# Minibinder substitutions against a Paenibacillus 2OG-Fe dioxygenase family protein

The target was a 2OG-Fe dioxygenase family protein from Paenibacillus mucilaginosus.

Target sequence: MVRRHVRPPRAGERLGHQDHQYRILAKPQEAGLPTPEGIHRDGTTFILTFLIERCSIEGGETGIYSLNREPIGRLTLAEPMDCIIGDDRRTMHGVTPVTLRPGAESGYRDVLIAAFTKIPRGND

Starting binder: MPKTIHDLSAFLEREDNKLRLEITFTMRDRNGTDSRGSIVAESDENEPDPQPFFVLRARFDGSSFRFVRR

Predicted complex (target, then binder):
Amino acid sequence: MVRRHVRPPRAGERLGHQDHQYRILAKPQEAGLPTPEGIHRDGTTFILTFLIERCSIEGGETGIYSLNREPIGRLTLAEPMDCIIGDDRRTMHGVTPVTLRPGAESGYRDVLIAAFTKIPRGND
Amino acid sequence: MPKTIHDLSAFLEREDNKLRLEITFTMRDRNGTDSRGSIVAESDENEPDPQPFFVLRARFDGSSFRFVRR
Repeated sequence: MVRRHVRPPRAGERLGHQDHQYRILAKPQEAGLPTPEGIHRDGTTFILTFLIERCSIEGGETGIYSLNREPIGRLTLAEPMDCIIGDDRRTMHGVTPVTLRPGAESGYRDVLIAAFTKIPRGND
Repeated sequence: MPKTIHDLSAFLEREDNKLRLEITFTMRDRNGTDSRGSIVAESDENEPDPQPFFVLRARFDGSSFRFVRR
């Protein structure tokens, strides 16, 4: 009789991911550009944007668009721990520039961006 | 408040028109203290098609973070 570790069957799959934490700077005469390429897709399955911190900035509004570039959602991640998850196969996204609040000398927007992809299984 | 987030893992369950995405992670604050968190994004049972995006906000219950649809 053979003993083995037994785990319950899973109905789904684990995703691969690439994660990056960014600080986008805003300066007195230079807005920060979270998405310099504008409205785009990353060619993944899901995109997570997780707000870490906003400091002395305005703007940085996330837009979600259909593949026909029609707006389907718009919001600003305002508080730490706010997040948005988008289906990157069915939507496009972009973030407006960040600018300094009146009276500030510097500012930034810190986010984690995680791109999730299906792990290749080969051609059977 | 987190300073970094790491050790992410994601699990996707898909059945017909229903979808559940679970993401777990570690948050490290500025004092070097780690906390575990999870995000669950799932389709509404009454919706015929999965939602194309989810907006979530953290709720802290004194021990862990839970994320709820806004």

All structures and binding changes here were predicted by computer, with nothing measured at the bench.

## Design 1: A10Y, R70I

The binder bearing A10Y and R70I was predicted to underperform the starting template. Binder Ala10 had paired its backbone with target Leu15 and nestled against Leu15 and Phe116. Tyrosine reached target His17, but binder Leu8 lost its hydrogen bond to that residue, suggesting crowding. Ile70 gave up a marginal contact with target Leu75.

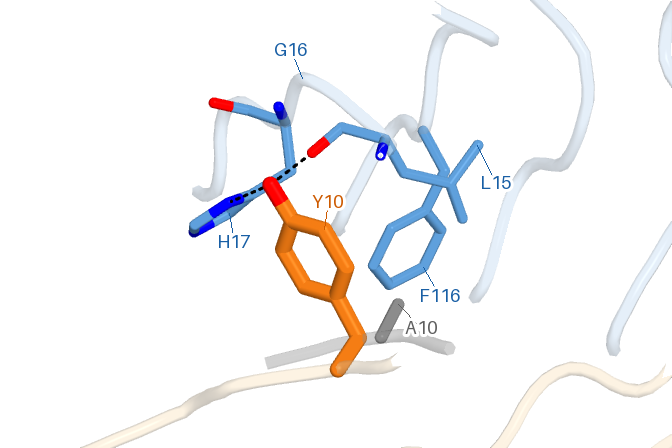
A10Y near target Leu15, His17 and Phe116, with the old side chain gray, the new one orange and target residues blue. The close-ups each come from a single predicted structure, whose polar contacts are dashed; the text follows the consensus of the predictions, so the two can differ.

## Design 2: F11Y, A41S, F53I

With F11Y, A41S and F53I, predicted affinity fell. Binder Phe53 had covered target Ile64, Ile72 and Ile84, and the smaller isoleucine no longer reached Ile72. Tyr11 kept target Glu13 and Arg14 but lost Arg10 and Gly12, while Ser41, like alanine, only grazed target Ile85.

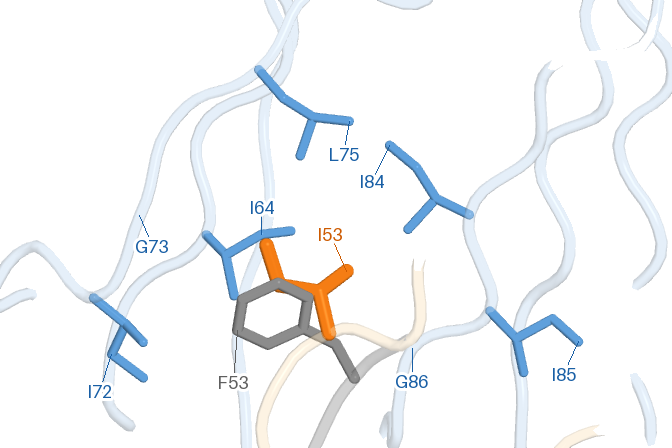
F53I beside target Ile64, Ile72 and Ile84.

## Design 3: I5S, F11Y, D49I

The computed call for I5S, F11Y and D49I was a large loss. The binder could not be placed reliably, so its new contacts were unknown. Serine removed a hydrophobic group from target Phe50, Ile52 and Leu112, and Ile49 could not replace aspartate's salt bridge to target Arg90. Either might have mattered, as might Tyr11.

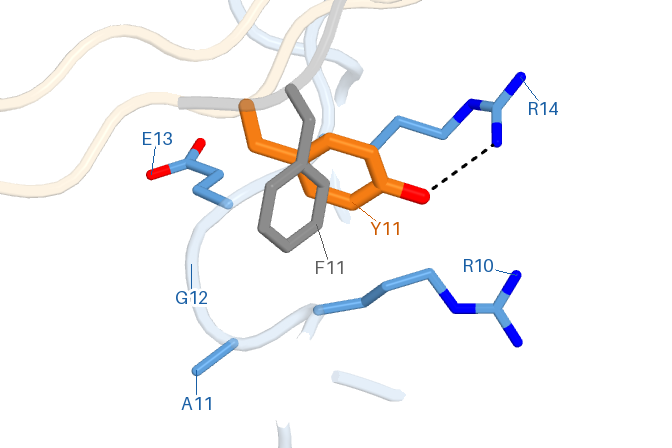
F11Y and the target stretch from Arg10 to Arg14.

## Design 4: I5S, A41I, F53I, L56F

The modelled effect of I5S, A41I, F53I and L56F was negative. Ser5 made no lasting contact, and Ile53 retained only target Ile64. Phe56 kept the backbone bond to target Cys83 without leucine's packing there. Ile41 gained target Ile85, apparently too little compensation.

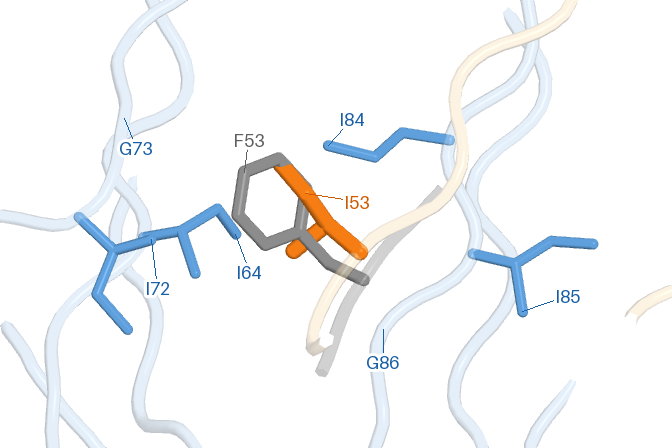
F53I with target Ile64, Ile72 and Ile84.

## Design 5: P2F, L8A, A10W

The binder carrying P2F, L8A and A10W was expected to bind less well than the template. Its strand pairing slipped: Ala8 took over the bond to target Leu15, and Trp10 paired with target Glu13 instead. Tryptophan may have been too bulky for alanine's place. Phe2 lost proline's contact with target Met81.

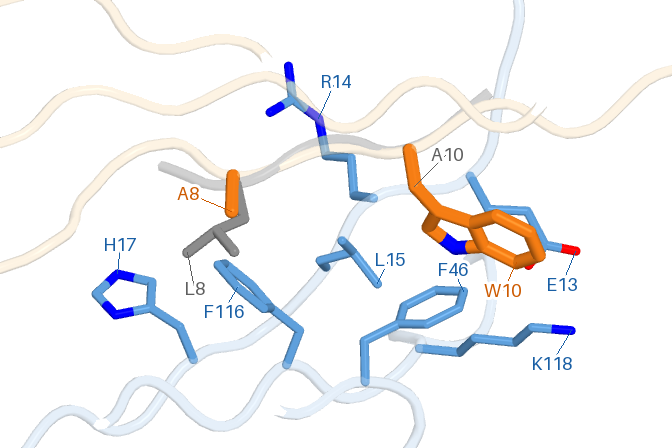
A10W and L8A near target Glu13, Leu15 and Phe116, with the old binder overlaid on the new pose.

## Design 6: A10L, F60L, R70H

With A10L, F60L and R70H, predicted affinity rose, and this became the template. Binder Leu60, in a loop, settled against target Met81, where phenylalanine had found no stable partner. That hydrophobic contact was a plausible contributor, though it was not tested alone. Leu10 preserved alanine's contacts, and His70 stayed off the target.

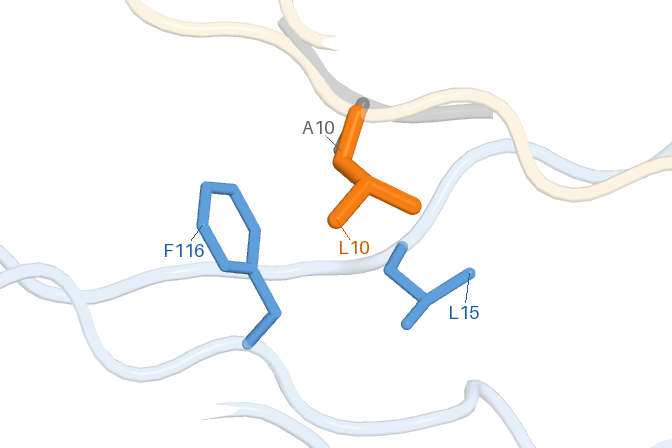
A10L next to target Leu15 and Phe116.

## Design 7: E13W, L56V

The computed call for E13W and L56V was a gain, and both were carried forward. Val56 kept the backbone bond to target Cys83 and moved its packing from Ile85 to Cys83. Valine's preference for strands may have helped. Binder Trp13 sacrificed a salt bridge to target Arg10 and only brushed Ala11 and Gly12, so its contacts offered no explanation.

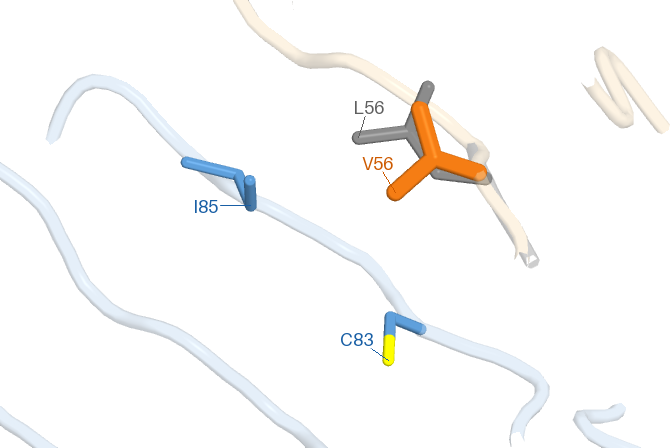
L56V beside target Cys83 and Ile85.

## Design 8: L8Q, F53H

The modelled effect of L8Q and F53H was strongly negative, and the binder shifted. Gln8 traded hydrophobic contact with target Leu112 for a hydrogen bond to target Asp19, while binder Lys3, Thr4 and Ile5 lost contacts. His53 still met target Ile64, but its polar ring probably suited that greasy patch poorly.

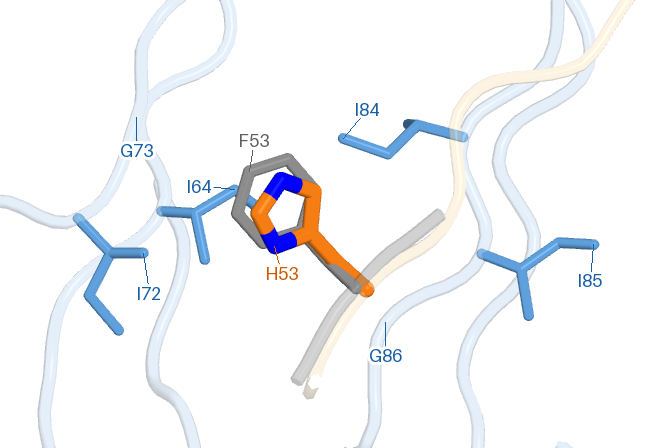
F53H near target Ile64, Ile72 and Ile84.

## Design 9: K3R, L10A, W13E, R14L

The binder bearing K3R, L10A, W13E and R14L was predicted to outperform the template and replaced it. Leu14 removed a positive charge beside target Lys118, probably easing repulsion, and binder Glu13 restored the salt bridge to target Arg10. Arg3 kept the backbone hydrogen bond to target Gln21. Ala10 held the same partners as leucine, while binder Leu8 regained its bond to target His17.

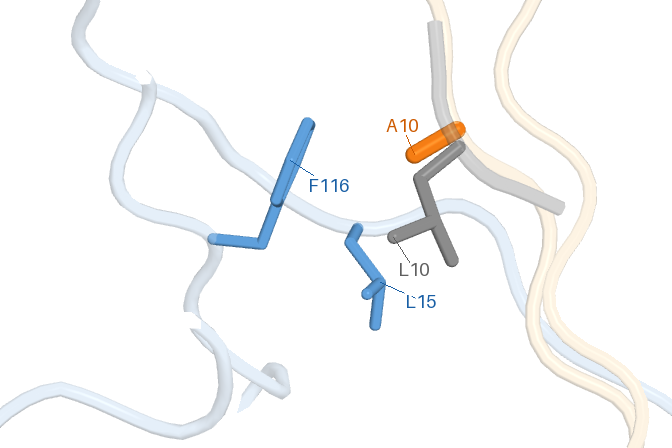
L10A beside target Leu15 and Phe116.

## Design 10: I23V, R30N, V55L

With I23V, R30N and V55L, predicted affinity stayed about where it was, and the template was kept. Val23 still touched target Phe116 and Leu55 still touched target Leu75, so both strand sites seemed to tolerate similar aliphatic residues. Asn30 lost a loop salt bridge to target Glu53 at no evident net cost.

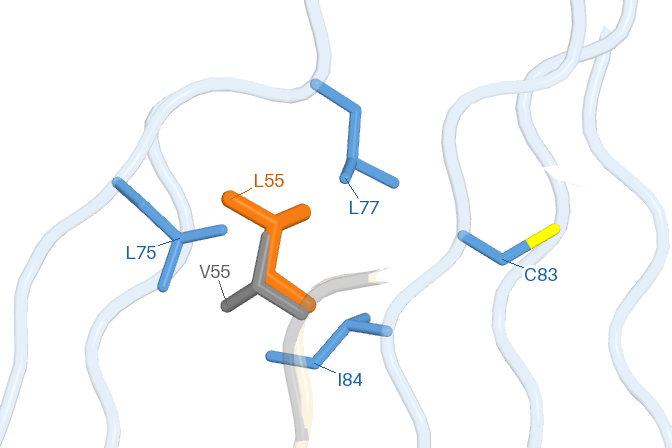
V55L with target Leu75, Leu77, Cys83 and Ile84.

## Design 11: I5M, L12A, E15D

The computed call for I5M, L12A and E15D was a loss. Binder Leu12 had paired with target Glu13 and rested on Leu15 and Phe46. Ala12 instead took Ala10's bond to target Leu15, suggesting that the larger side chain had helped hold the strand in register. Met5 lost target Ile52, and Asp15 touched target Gly12.

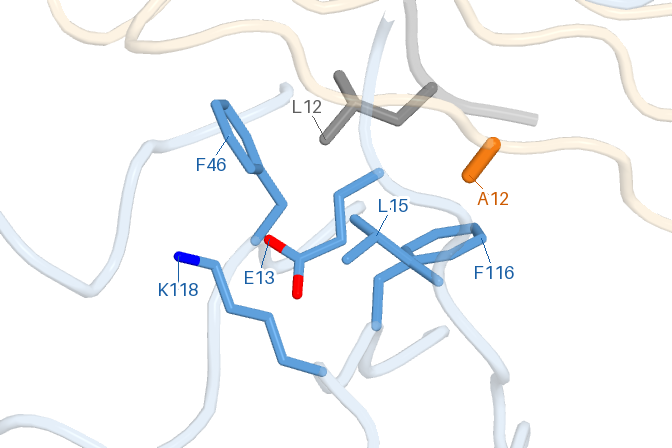
L12A near target Glu13, Leu15, Phe46 and Phe116.

## Design 12: E13S, P52A

The modelled effect of E13S and P52A was negative. Ser13 could not form the salt bridge to target Arg10. Ala52 kept the backbone bond to target Asp87 but lost proline's contact with target Ile72, and presumably some loop rigidity.

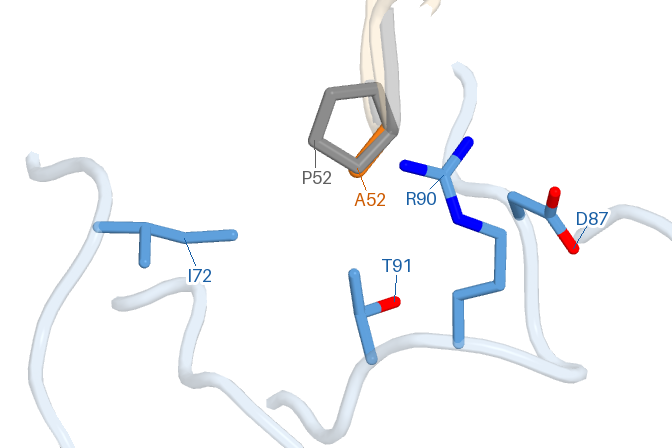
P52A among target Ile72, Asp87, Arg90 and Thr91.

## Design 13: I23A, F54I, V56T, R57I

The binder carrying I23A, F54I, V56T and R57I was predicted to fall far short of the template. The pose moved, and Ile54 and Thr56 lost the backbone bonds to target Ile85 and Cys83, undoing strand pairing. Ile57 could not form arginine's salt bridge to target Asp82, and Ala23 no longer reached target Phe116.

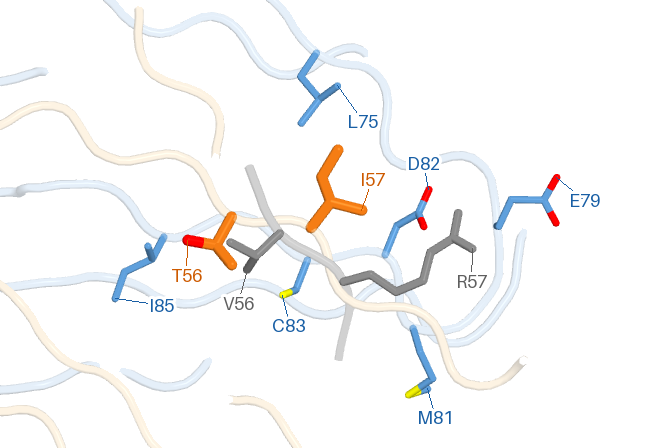
R57I and V56T near target Met81, Asp82, Cys83 and Ile85.

## Design 14: A10L, A58N

With A10L and A58N, predicted affinity dropped sharply and the pose shifted. Binder Ala58 had paired with target Met81 and touched Phe50. Asn58 lost both interactions, bonding to target Pro80 and Asp82 instead. Leu10 moved from target Leu15 to His17 and Asp19. Since leucine had fitted in Design 6, asparagine was the likelier cause, although the templates differed.

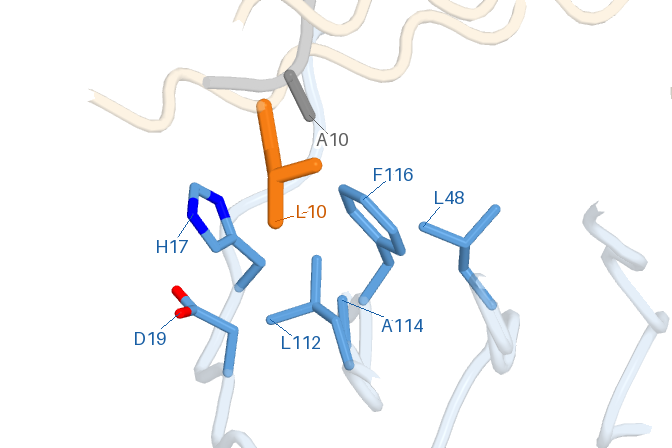
A10L near target His17, Asp19 and Phe116, with the old binder overlaid on the new pose.

## Design 15: F11Q, V56L

The computed call for F11Q and V56L was a loss. Binder Phe11 had lain along target Gly12, Glu13 and Arg14, a loop that flexible glutamine only skimmed. Leu56 kept its bond to target Cys83 and touched Ile85. The result fitted a preference for valine there, without isolating it.

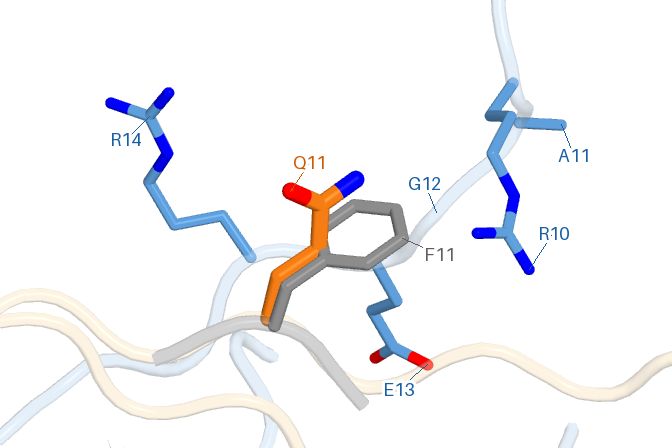
F11Q along target Arg10 to Arg14.

## Design 16: L21A, I23V, F25H, R57K

The modelled effect of L21A, I23V, F25H and R57K was strongly negative. Ala21 lost target Phe46 and Ile85, and His25 put a polar ring against target Phe50 and Met81. Lys57 preserved the salt bridge to target Asp82 but lost Met81. Val23, tolerated earlier, switched from target Phe116 to Leu48. Weakened hydrophobic packing was a likely explanation.

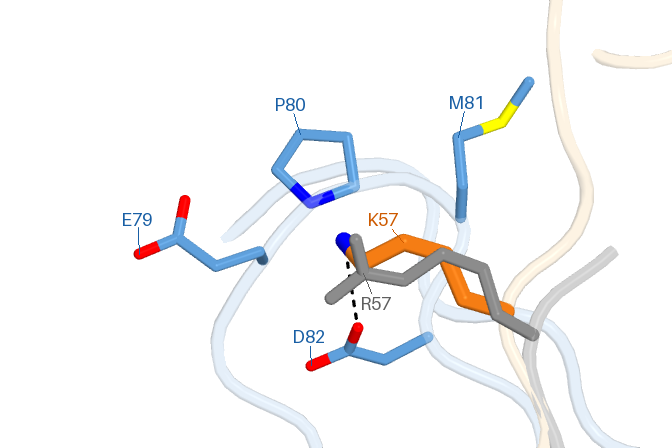
R57K beside target Met81 and Asp82.

## Design 17: A10K, F25M, P50M, F53V

The binder bearing A10K, F25M, P50M and F53V was expected to bind far worse than the template. In a shifted pose, Lys10 bonded to target His17 and abandoned the pairing with Leu15. Val53 kept target Ile64 but lost Ile72 and Gly73, probably for lack of reach. Met25 and Met50 retained contacts with target Phe50 and Arg90, respectively.

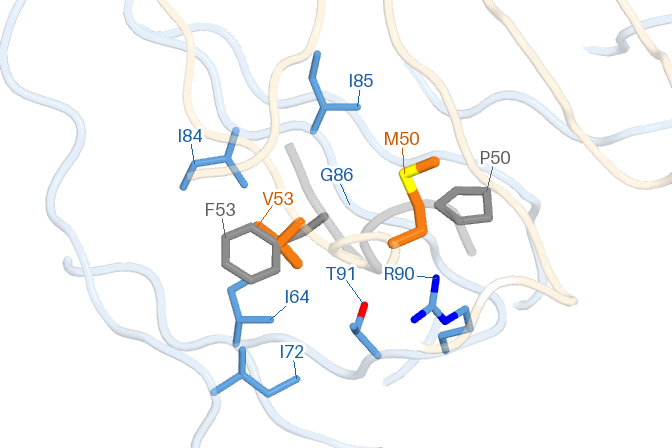
F53V and P50M near target Ile64, Ile72 and Arg90.

## Design 18: A10M, E13A

With A10M and E13A, predicted affinity fell. Met10 spread across target His17, Asp19, Ala114 and Phe116, but the backbone bond to target Leu15 passed to binder Leu12, another slip in register. Ala13 also forfeited the salt bridge to target Arg10.

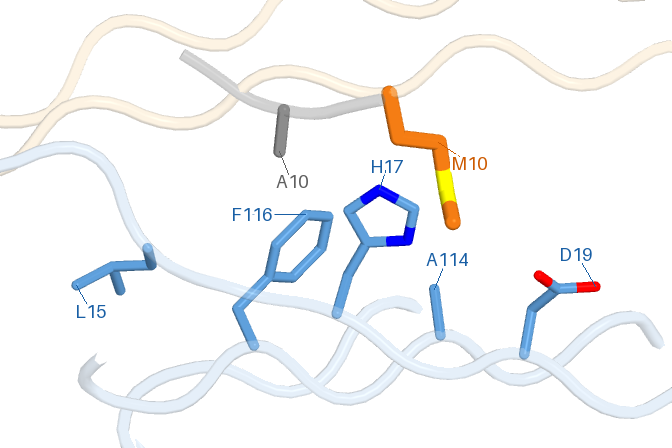
A10M near target Leu15, His17, Asp19, Ala114 and Phe116.

## The final binder and what the target wants

Design 9 was the best overall, with a confidently modelled interface and far better predicted binding than the start. Its net substitutions were K3R, R14L, L56V, F60L and R70H.

Final binder: MPRTIHDLSAFLELEDNKLRLEITFTMRDRNGTDSRGSIVAESDENEPDPQPFFVVRARLDGSSFRFVRH

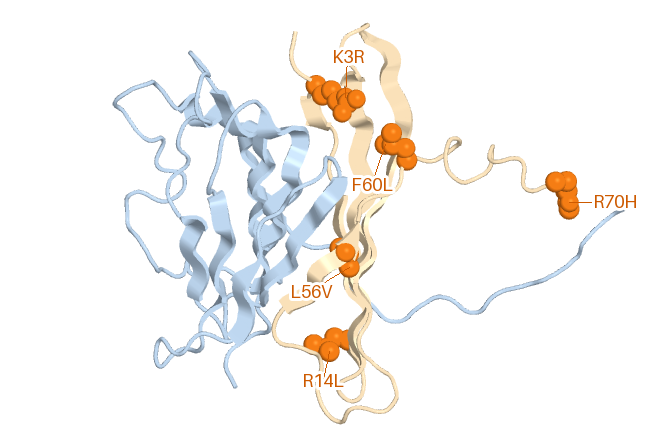
The final complex, with the target pale blue, the binder pale orange and side chains that differ from the start as orange spheres.

Substitutions always came in groups, so preferences at single positions remain inferences. The predictions favored backbone pairing along both edges of the interface. Binder Ala10 and Leu12 paired with target Leu15 and Glu13, while binder Pro52, Phe54, Val56 and Ala58 paired with target Asp87, Ile85, Cys83 and Met81. Alanine looked safest at positions 10 and 58, and valine at 56. Leucine could fit at 10, but tyrosine, tryptophan, lysine and methionine appeared only in designs predicted to be weaker.

The predictions also favored hydrophobic coverage: binder Ile5 and Leu8 at target Leu112, Leu12 and Leu21 at target Phe46, Phe25 at target Phe50, and Leu60 at target Met81. Phenylalanine was preferred at binder position 53, over target Ile64 and Ile72, and at 11, along the target's Gly12 to Arg14 loop.

For charge, they favored binder Arg57 opposite target Asp82 and a neutral residue at 14 near target Lys118. Binder Glu13 opposite target Arg10 looked useful but not essential. The main things to avoid were polar or undersized residues on the hydrophobic patches, and new side-chain contacts gained at the expense of strand pairing.